# Mutating a nanobody against a Bacteroidota four helix bundle protein

The nanobody covers a patch of its target, a four helix bundle protein from Bacteroidota, formed by the extended N-terminus, the helix that follows it and the C-terminal helix. Leucine and phenylalanine side chains lie in this patch among many charged ones.

Target sequence: MNTERLPKEQFAELFRQRTKRLALDVIKFSKQLPKTEEAVIMKRQLLRSATSVAANYRAACRARSSAEFYAKLSIVVEEADESLFWLELLEESGTTSAVSVQALKQEFTEVLSTMAKARKSMSN

Starting nanobody: QLQLVESGGGLVQAGGSLRLSCTASGSTTFMGWFRQGPGKEREFVAYIRISTGTTYYADSVKGRFTISRDNAKNTLYLQMNSLKSEDTAVYYCAASQDSDGDYFVWGKGTRVTVSS

Structure prediction before any mutation:
């Protein structure tokens, strides 16, 4: 089998692009939300957490120690999970449809899982 | 076992265009292109998330290269326009079968040479 794990720097570059794209997709999605008071509140929270995922992963890639990297990944995990929460509220409140959030929820779930695994491997 | 078959490499003048193809023998979650220039490390070029069609590009190729896929043929394309001498490399098709995108199966590569 000709399967190889990406070198750390190549994986990091791909994941920086992936999380940046996710943030941009959330920004595009958020422009289509209704202007009701609850939608504006949830939009603001979602935008903050979703862009934080990308920003903190980028910062993690500049960490100078394992402890700093672990701390930054923990923030990425927390912000990805918070982003999922806001997407769930937007769907379950009827503010947007399940179809509208499906791709975003899937991507945040995968980002969260991937970063949790990376953090866990550092504890071993 | 997943197999990747690349084609489309060759010699092209600077400013020219070339289209690479890669056919996968099975299901993938991500597919993409990496390249290795003379004396350099292999570097990311572009990839696509299969389920959504979302594309990702290295900064050095944005606006010049377009990655796309024909789902019916399970074939990945890289359209390379406005080629520069620094684009000279062996181009590798790569694919992942998991959602993490950290393990890739690699093709054998196809050579692209950009002459001045």
């Amino acid at each position: 089998m000709n399967t190889e794990r990406l070198p750390k720097e190549q994986f990091a570059e791909l994941f920086r692009q992936r999380t940046k794209r996710l943030a941009l997709d959330v920004i595009k999605f958020s422009k289509q939300l209704p202007k009701t008071e609850e939608a504006v509140i949830m939009k603001r929270q979602l935008l903050r957490s979703a862009t934080s995922v990308a920003a903190n992963y980028r910062a993690a890639c500049r960490a100078r120690s394992s402890a700093e990297f672990y701390a930054k990944l923990s923030i990425v995990v927390e912000e990805a999970d918070e982003s999922l929460f806001w997407l769930e509220l937007l769907e379950e409140s009827g503010t947007t449809s399940a179809v509208s959030v499906q791709a975003l929820k899937q991507e945040f779930t995968e980002v969260l899982s991937t970063m949790a695994k990376a953090r866990k491997s550092m504890s071993n | 076992q997943l197999q990747l078959v690349e084609s489309g490499g060759g010699l092209v003048q600077a400013g020219g265009s070339l289209r690479l193809s890669c056919t996968a023998s099975g299901s993938t979650t991500f597919m993409g292109w990496f390249r290795q220039g003379p004396g350099k490390e292999r570097e990311f070029v572009a990839y696509i998330r299969i389920s959504t069609g979302t594309t990702y590009y290295a900064d050095s190729v944005k606006g010049r290269f377009t990655i796309s896929r024909d789902n019916a043929k399970n074939t990945l394309y890289l359209q390379m326009n406005s080629l520069k001498s620094e684009d000279t490399a062996v181009y590798y098709c790569a694919a992942s079968q998991d959602s993490d995108g950290d393990y890739f199966v690699w093709g054998k590569g196809t050579r692209v040479t950009v002459s001045s």

All structures and outcomes here are predictions, and none rests on a measurement. Residues are numbered sequentially along each chain, without an antibody scheme. Each candidate is made from and compared with the parent, the best design so far. Mutations are always in the binder.

## Val105Asn

Q: Val105 in CDR3 only grazes target Asn2 and Thr3. What does asparagine do there?

A: Predicted affinity holds level, and the parent stays. Asn105 rests against Thr3 and hydrogen-bonds to it, perhaps merely replacing bonds to water.

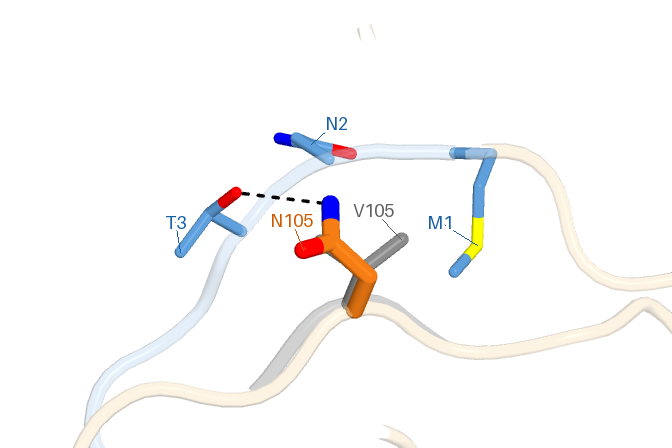
Val105Asn beside target Met1, Asn2 and Thr3, with the old side chain gray, the new one orange and target residues blue. Throughout, dashed lines are the polar contacts of just the one model drawn; the discussion ignores those that don't recur across predictions.

## Asp102Phe

Q: Asp102 in CDR3 touches target Phe11 and pairs its backbone with that of target Leu6. How does phenylalanine fare?

A: Predicted affinity rises, and this candidate becomes the parent. Phe102 keeps both contacts and reaches target Arg5, Thr114, Lys117 and Ala118. The ring probably helps by burying nonpolar surface across two helices.

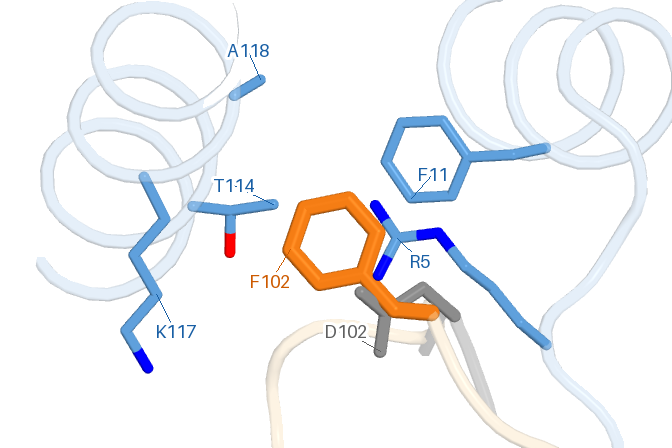
Asp102Phe among target Arg5, Phe11, Thr114, Lys117 and Ala118.

## Gly53Leu/Phe102Val

Q: Gly53 in CDR2 has no lasting target contact, while Phe102 spans the two helices. What if they become leucine and valine?

A: The calculation disfavors the pair. Leu53 adds no contact, and Val102 retains target Arg5, Leu6 and Phe11 but loses Thr114, Lys117 and Ala118. Its shorter reach is a likely cause, though Leu53 may contribute.

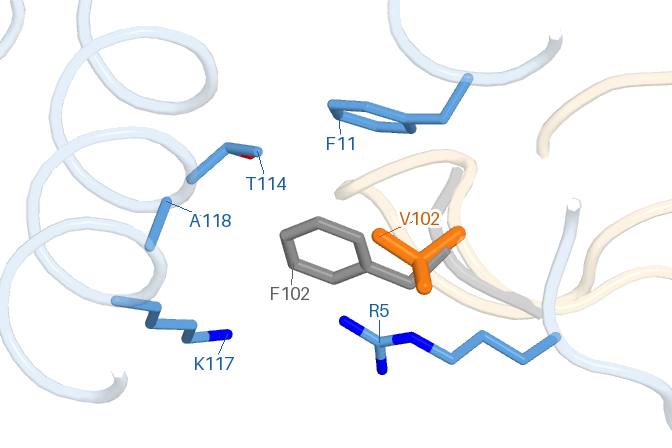
Phe102Val with target Arg5, Phe11, Thr114, Lys117 and Ala118.

## Phe102Gln

Q: What if the only mutation swaps that helix-spanning ring for glutamine?

A: Predicted affinity falls. Gln102 also misses target Thr114, Lys117 and Ala118, and binder Trp106 loses its backbone pairing with target Asn2. A flexible amide apparently cannot cover the surface as a ring does.

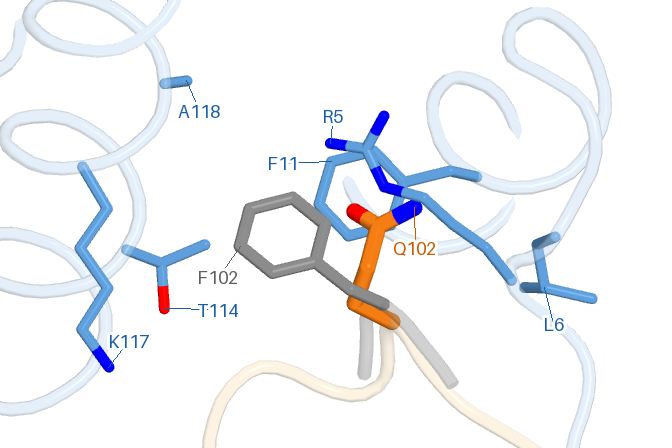
Phe102Gln with target Arg5, Leu6, Phe11, Thr114, Lys117 and Ala118.

## Tyr56Glu

Q: Tyr56, at the edge of CDR2, lies against target Gln17, Arg18 and Arg21. How does glutamate do beside these arginines?

A: Predicted affinity falls steeply, and no reliable binding arrangement emerges. The long target side chains seem to need a broad ring to lie against more than an opposite charge.

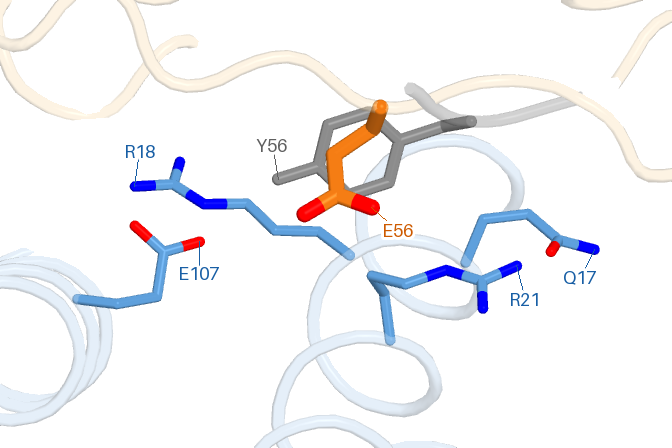
Tyr56Glu near target Gln17, Arg18, Arg21 and Glu107.

## Thr54Leu/Phe104Ala

Q: Thr54 in CDR2 touches target Arg21. Phe104 in CDR3 covers target Leu6 and Leu14 and pairs with the Glu4 backbone. What follows from leucine at 54 and alanine at 104?

A: This candidate is strongly disfavored by the calculation, and its placement is uncertain. Removing the ring plausibly leaves a hydrophobic cavity, but the two mutations cannot be separated.

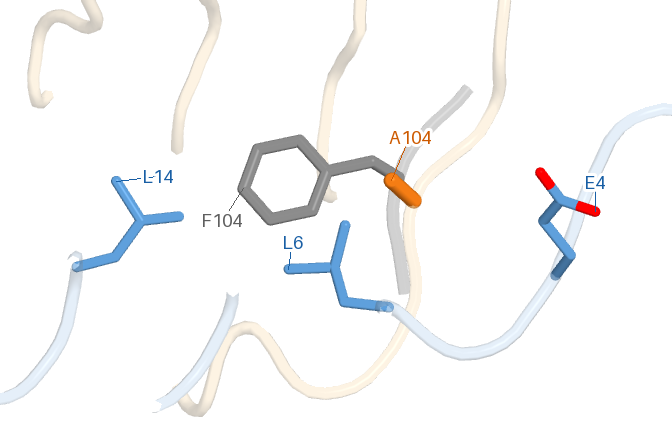
Phe104Ala beside target Glu4, Leu6 and Leu14.

## Arg49Gly/Asp100Ser

Q: Arg49 in CDR2 forms salt bridges with target Glu107 and Glu110, close to the like-charged Arg18. Asp100 in CDR3 bridges to target Lys117 and touches Thr114. What about glycine and serine, respectively?

A: Predicted affinity falls sharply, with no dependable model of the complex. Losing both sets of salt bridges may be responsible, and glycine may also loosen CDR2.

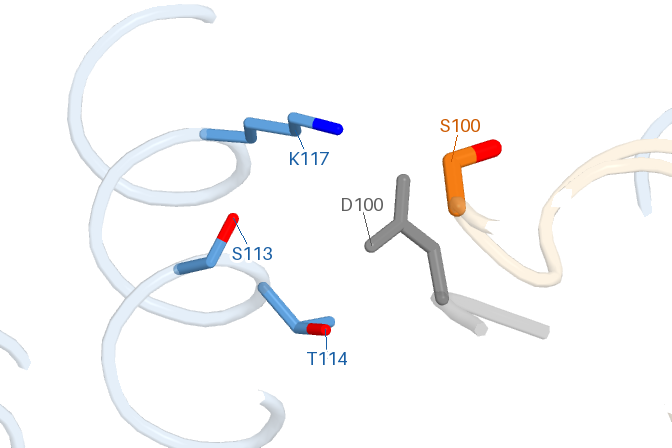
Asp100Ser, laid onto the parent's pose, near target Ser113, Thr114 and Lys117.

## Tyr103Asp

Q: Tyr103 in CDR3 lies along target Thr3, Glu4 and Arg5. How does aspartate compare?

A: The calculation strongly disfavors it. Asp103 keeps Thr3 and gains a salt bridge to Arg5 but leaves Glu4. Binder Phe34 also loses target Gln10, and binder Tyr47 its hydrogen bond to the target Leu14 backbone. Broad coverage of the strand seems worth more than one charge pair.

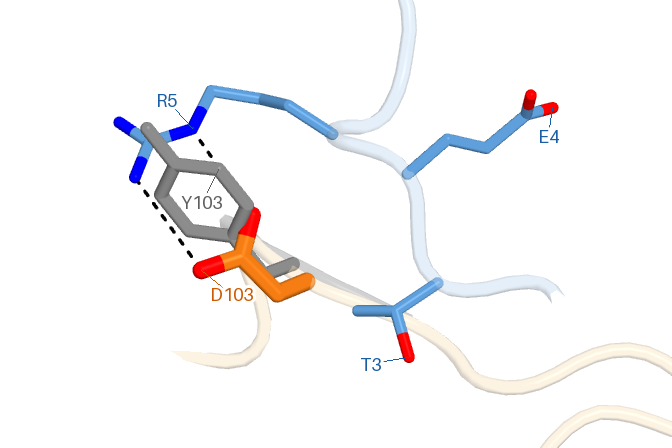
Tyr103Asp along target Thr3, Glu4 and Arg5.

## Thr28Ser/Ile50Val

Q: Neither Thr28 in CDR1 nor Ile50 in CDR2 consistently touches the target. What comes of trimming them to serine and valine?

A: The pair is favored by the calculation and becomes the parent. Neither new residue makes contact, while target Leu14 loses its packing with binder Phe34 and its hydrogen bond with binder Tyr47. The contacts do not explain the gain.

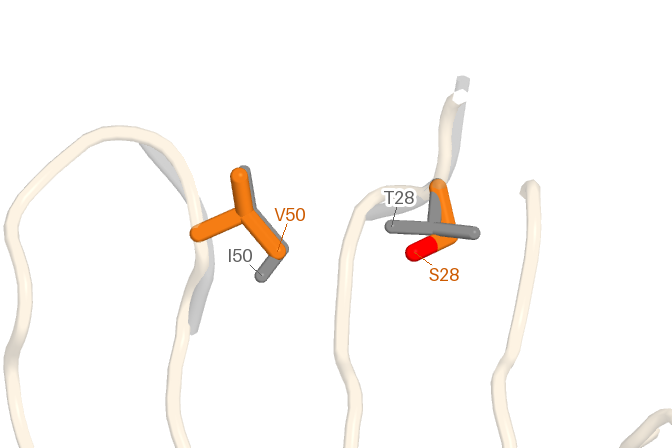
Thr28Ser/Ile50Val, with no target residue close enough to draw.

## Tyr103Asp

Q: In the new parent, Tyr103 still lines the target strand and also hydrogen-bonds to its Arg5. What does aspartate do in this setting?

A: Again predicted affinity falls steeply. The salt bridge to target Arg5 forms, but Glu4 packing goes, as do binder Val105's contact with target Thr3 and binder Arg42's hydrogen bond to target Gln10. The ring probably steadies this stretch.

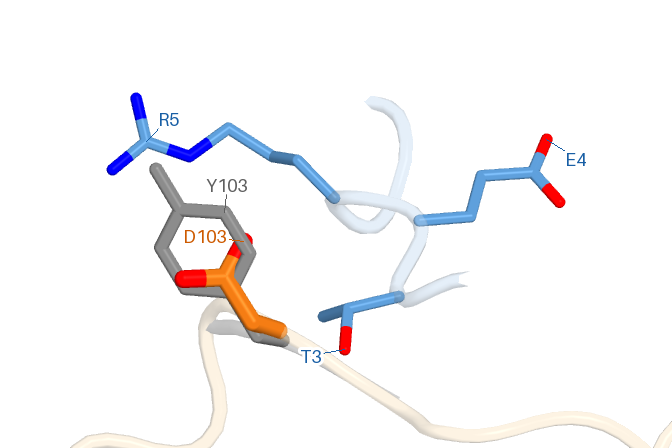
Tyr103Asp beside target Thr3, Glu4 and Arg5.

## Asp100Tyr

Q: Asp100 makes a salt bridge with target Lys117. What happens with tyrosine?

A: Predicted affinity falls, although Tyr100 meets target Ser113, Thr114 and Lys117 and contacts with Leu14 and Thr3 appear elsewhere. Binder Ser99 lets go of target Arg18 and Glu110, and binder Arg42 loses its Gln10 bond. The rigid ring may displace its neighbor in the loop.

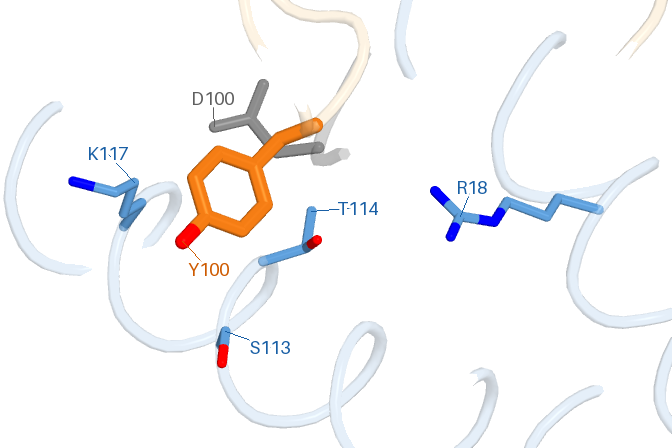
Asp100Tyr near target Arg18, Ser113, Thr114 and Lys117.

## Asp100Arg/Val105Gln

Q: Asp100 pairs with target Lys117, and Val105 touches target Thr3. How do arginine at 100 and glutamine at 105 fare?

A: The calculation shows no clear preference, so the parent remains. Arg100 touches target Thr114 despite the nearby positive Lys117, Gln105 keeps Thr3, and binder Arg42 loses its Gln10 bond. The salt bridge appears dispensable, unless Gln105 compensates.

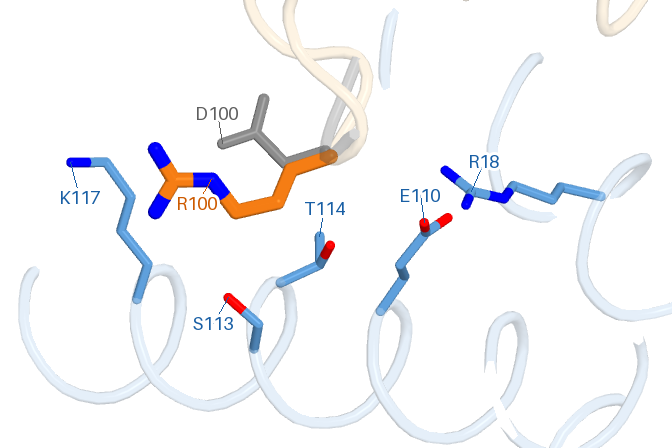
Asp100Arg near target Arg18, Glu110, Ser113, Thr114 and Lys117.

## Val50Ile

Q: Val50 has no regular contact with the target. What if it returns to isoleucine?

A: Predicted affinity falls, so valine stays. Ile50 makes no contact either, and binder Phe34 regains target Leu14. Valine's advantage is presumably indirect, perhaps through the shape of CDR2.

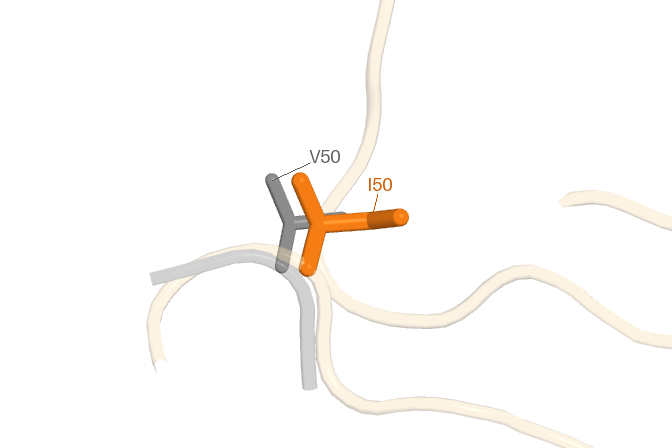
Val50Ile, with no target residue within drawing range.

## Tyr47Asp/Arg49His

Q: Tyr47, just before CDR2, sits against target Leu14, and Arg49 bridges target Glu107 and Glu110. What do aspartate and histidine bring?

A: A large fall in predicted affinity, with no trustworthy placement on the target. A charge beside Leu14 and weakened pairing with the glutamates could both contribute.

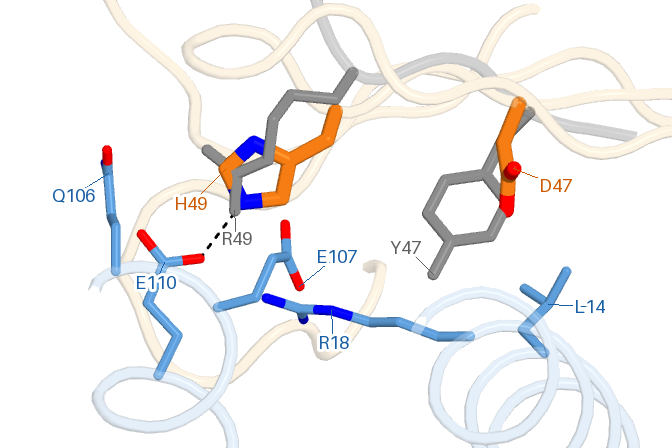
Tyr47Asp/Arg49His with target Leu14, Arg18, Gln106, Glu107 and Glu110.

## Arg49Gln/Gly101Met

Q: Arg49 holds the same glutamates, while Gly101 in CDR3 only brushes target Leu6 and Phe11. What about glutamine at 49 and methionine at 101?

A: Predicted affinity is about unchanged, and the parent is kept. Gln49 trades the salt bridges for a hydrogen bond to target Glu107, while Met101 reaches target Phe11, Leu14, Phe15 and Arg18. Elsewhere, hydrogen bonds to target Gln10 and Gln17 vanish and the one to Leu14 returns. Gains and losses may cancel.

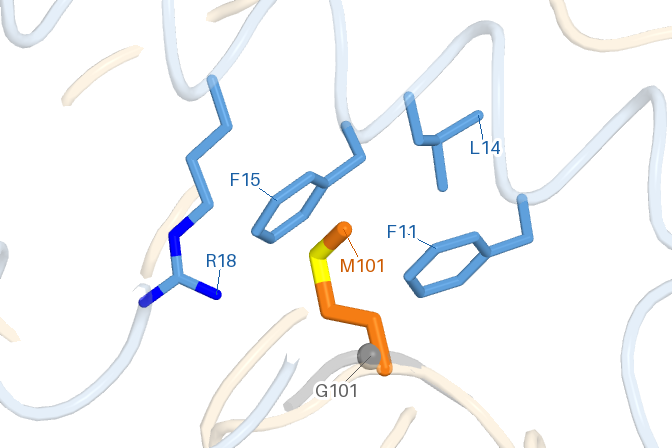
Gly101Met among target Phe11, Leu14, Phe15 and Arg18.

## Gly101Leu

Q: Gly101 has no side chain to offer nearby target Leu6 and Phe11. What does leucine do on its own?

A: The calculation favors it, making this the parent. Leu101 nestles against target Phe11 and Leu14, and binder Phe34 and Tyr47 recover their packing and hydrogen bond with Leu14, though binder Arg42 loses a bond to Gln10. Filling a hydrophobic gap is the likely benefit.

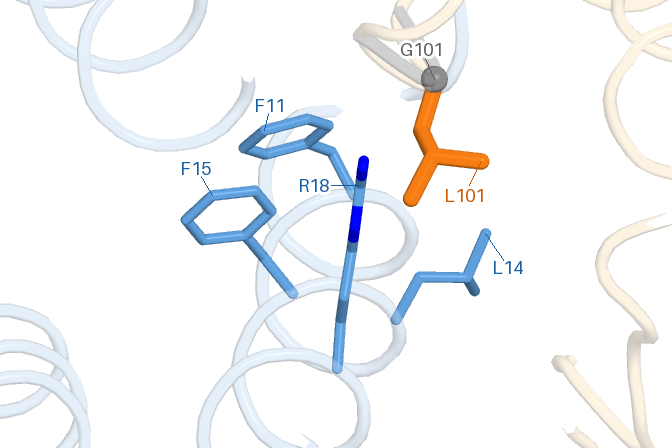
Gly101Leu among target Phe11, Leu14, Phe15 and Arg18.

## Tyr56Phe/Ser99Phe

Q: Tyr56 lies against target Gln17, Arg18 and Arg21. Ser99 in CDR3 touches target Glu110 and has a backbone hydrogen bond to Arg18. What if both become phenylalanine?

A: Predicted affinity falls. Both positions keep their contacts, but target Gln17 loses packing with binder Phe44 and hydrogen bonds with binder Asp59 and Lys62. Either the missing hydroxyl or the added bulk could shift the binder.

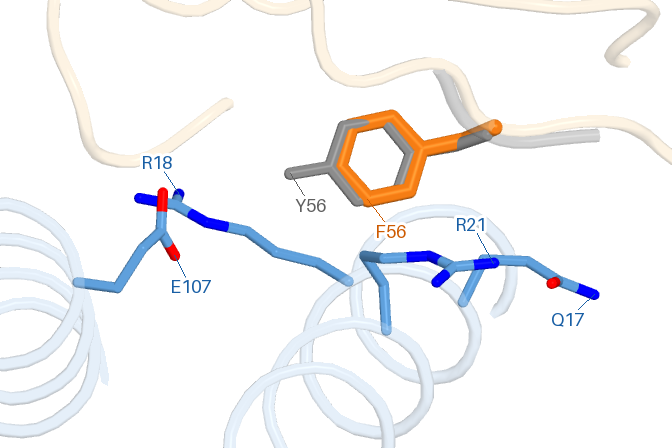
Tyr56Phe near target Gln17, Arg18, Arg21 and Glu107.

## Val105Gln

Q: Val105 rests on target Thr3. How does glutamine fare as a single mutation?

A: Predicted affinity hardly moves, and valine is retained. Gln105 keeps that contact, and binder Trp106 adds a hydrogen bond to target Glu4. Position 105 seems tolerant of polar side chains.

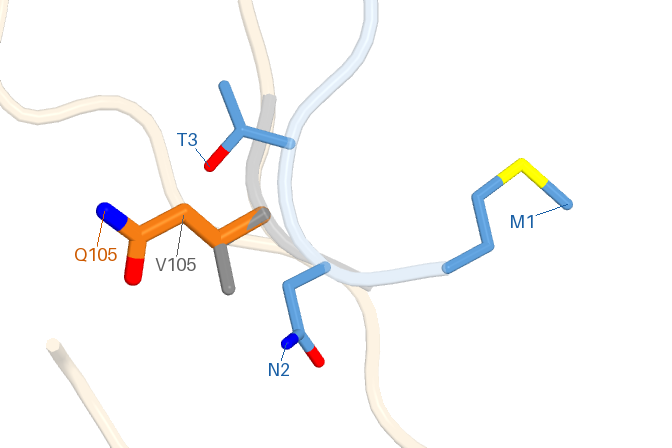
Val105Gln beside target Met1, Asn2 and Thr3.

## Arg49Leu/Tyr56His

Q: Arg49 bridges target Glu107 and Glu110, and Tyr56 covers target Gln17, Arg18 and Arg21. What results from leucine and histidine, respectively?

A: They are heavily disfavored by the calculation. Leu49 touches only Arg18, and His56 only Gln17. Binder Thr29 picks up target Arg18, Gln106 and Glu110, but binder Phe44 and Tyr47 lose contacts along the first helix. Together the mutations probably unseat this side of the interface.

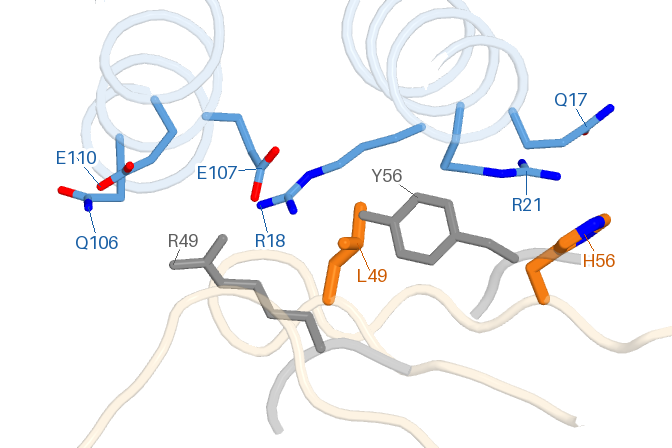
Arg49Leu/Tyr56His with target Gln17, Arg18, Arg21, Gln106, Glu107 and Glu110.

## What the target asks of a binder

The best design carries Thr28Ser/Ile50Val/Gly101Leu/Asp102Phe, and its predicted affinity is far above that of the start.

Final nanobody: QLQLVESGGGLVQAGGSLRLSCTASGSSTFMGWFRQGPGKEREFVAYIRVSTGTTYYADSVKGRFTISRDNAKNTLYLQMNSLKSEDTAVYYCAASQDSDLFYFVWGKGTRVTVSS

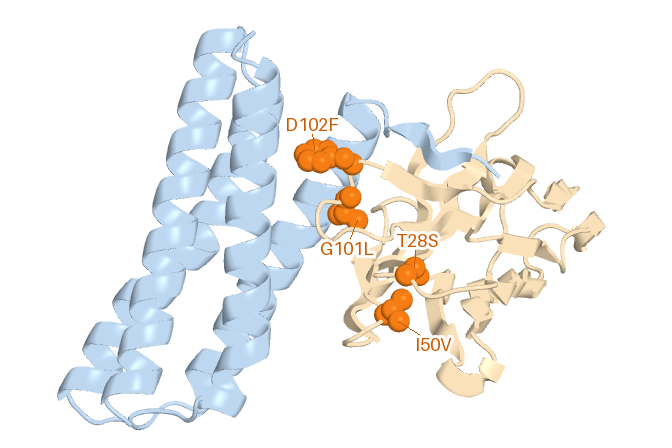
The final complex, with the target pale blue, the binder pale orange and side chains that differ from the start as orange spheres.

The predictions favor a CDR3 that runs along the target's N-terminus, with binder positions 102, 104 and 106 pairing backbones with target Leu6, Glu4 and Asn2. On that frame they favor leucine at 101 against target Phe11 and Leu14, phenylalanine at 102 reaching the C-terminal helix, and tyrosine at 103 along the strand. Outside CDR3, they favor tyrosine at 56 against target Gln17, Arg18 and Arg21, and valine over isoleucine at 50, for reasons the contacts leave open.

Binder Phe104, Tyr47 and Arg49 also look worth keeping, although each is changed only alongside another mutation, and glutamine at 49 is tolerated with Met101. Position 105 accepts amides, and 100 accepts arginine in the company of Gln105.

The predictions argue against valine or glutamine at 102, tyrosine at 100 and, especially, acids in place of the tyrosines at 56 and 103. At those two sites they favor aromatic packing over a charge that complements the target's arginines.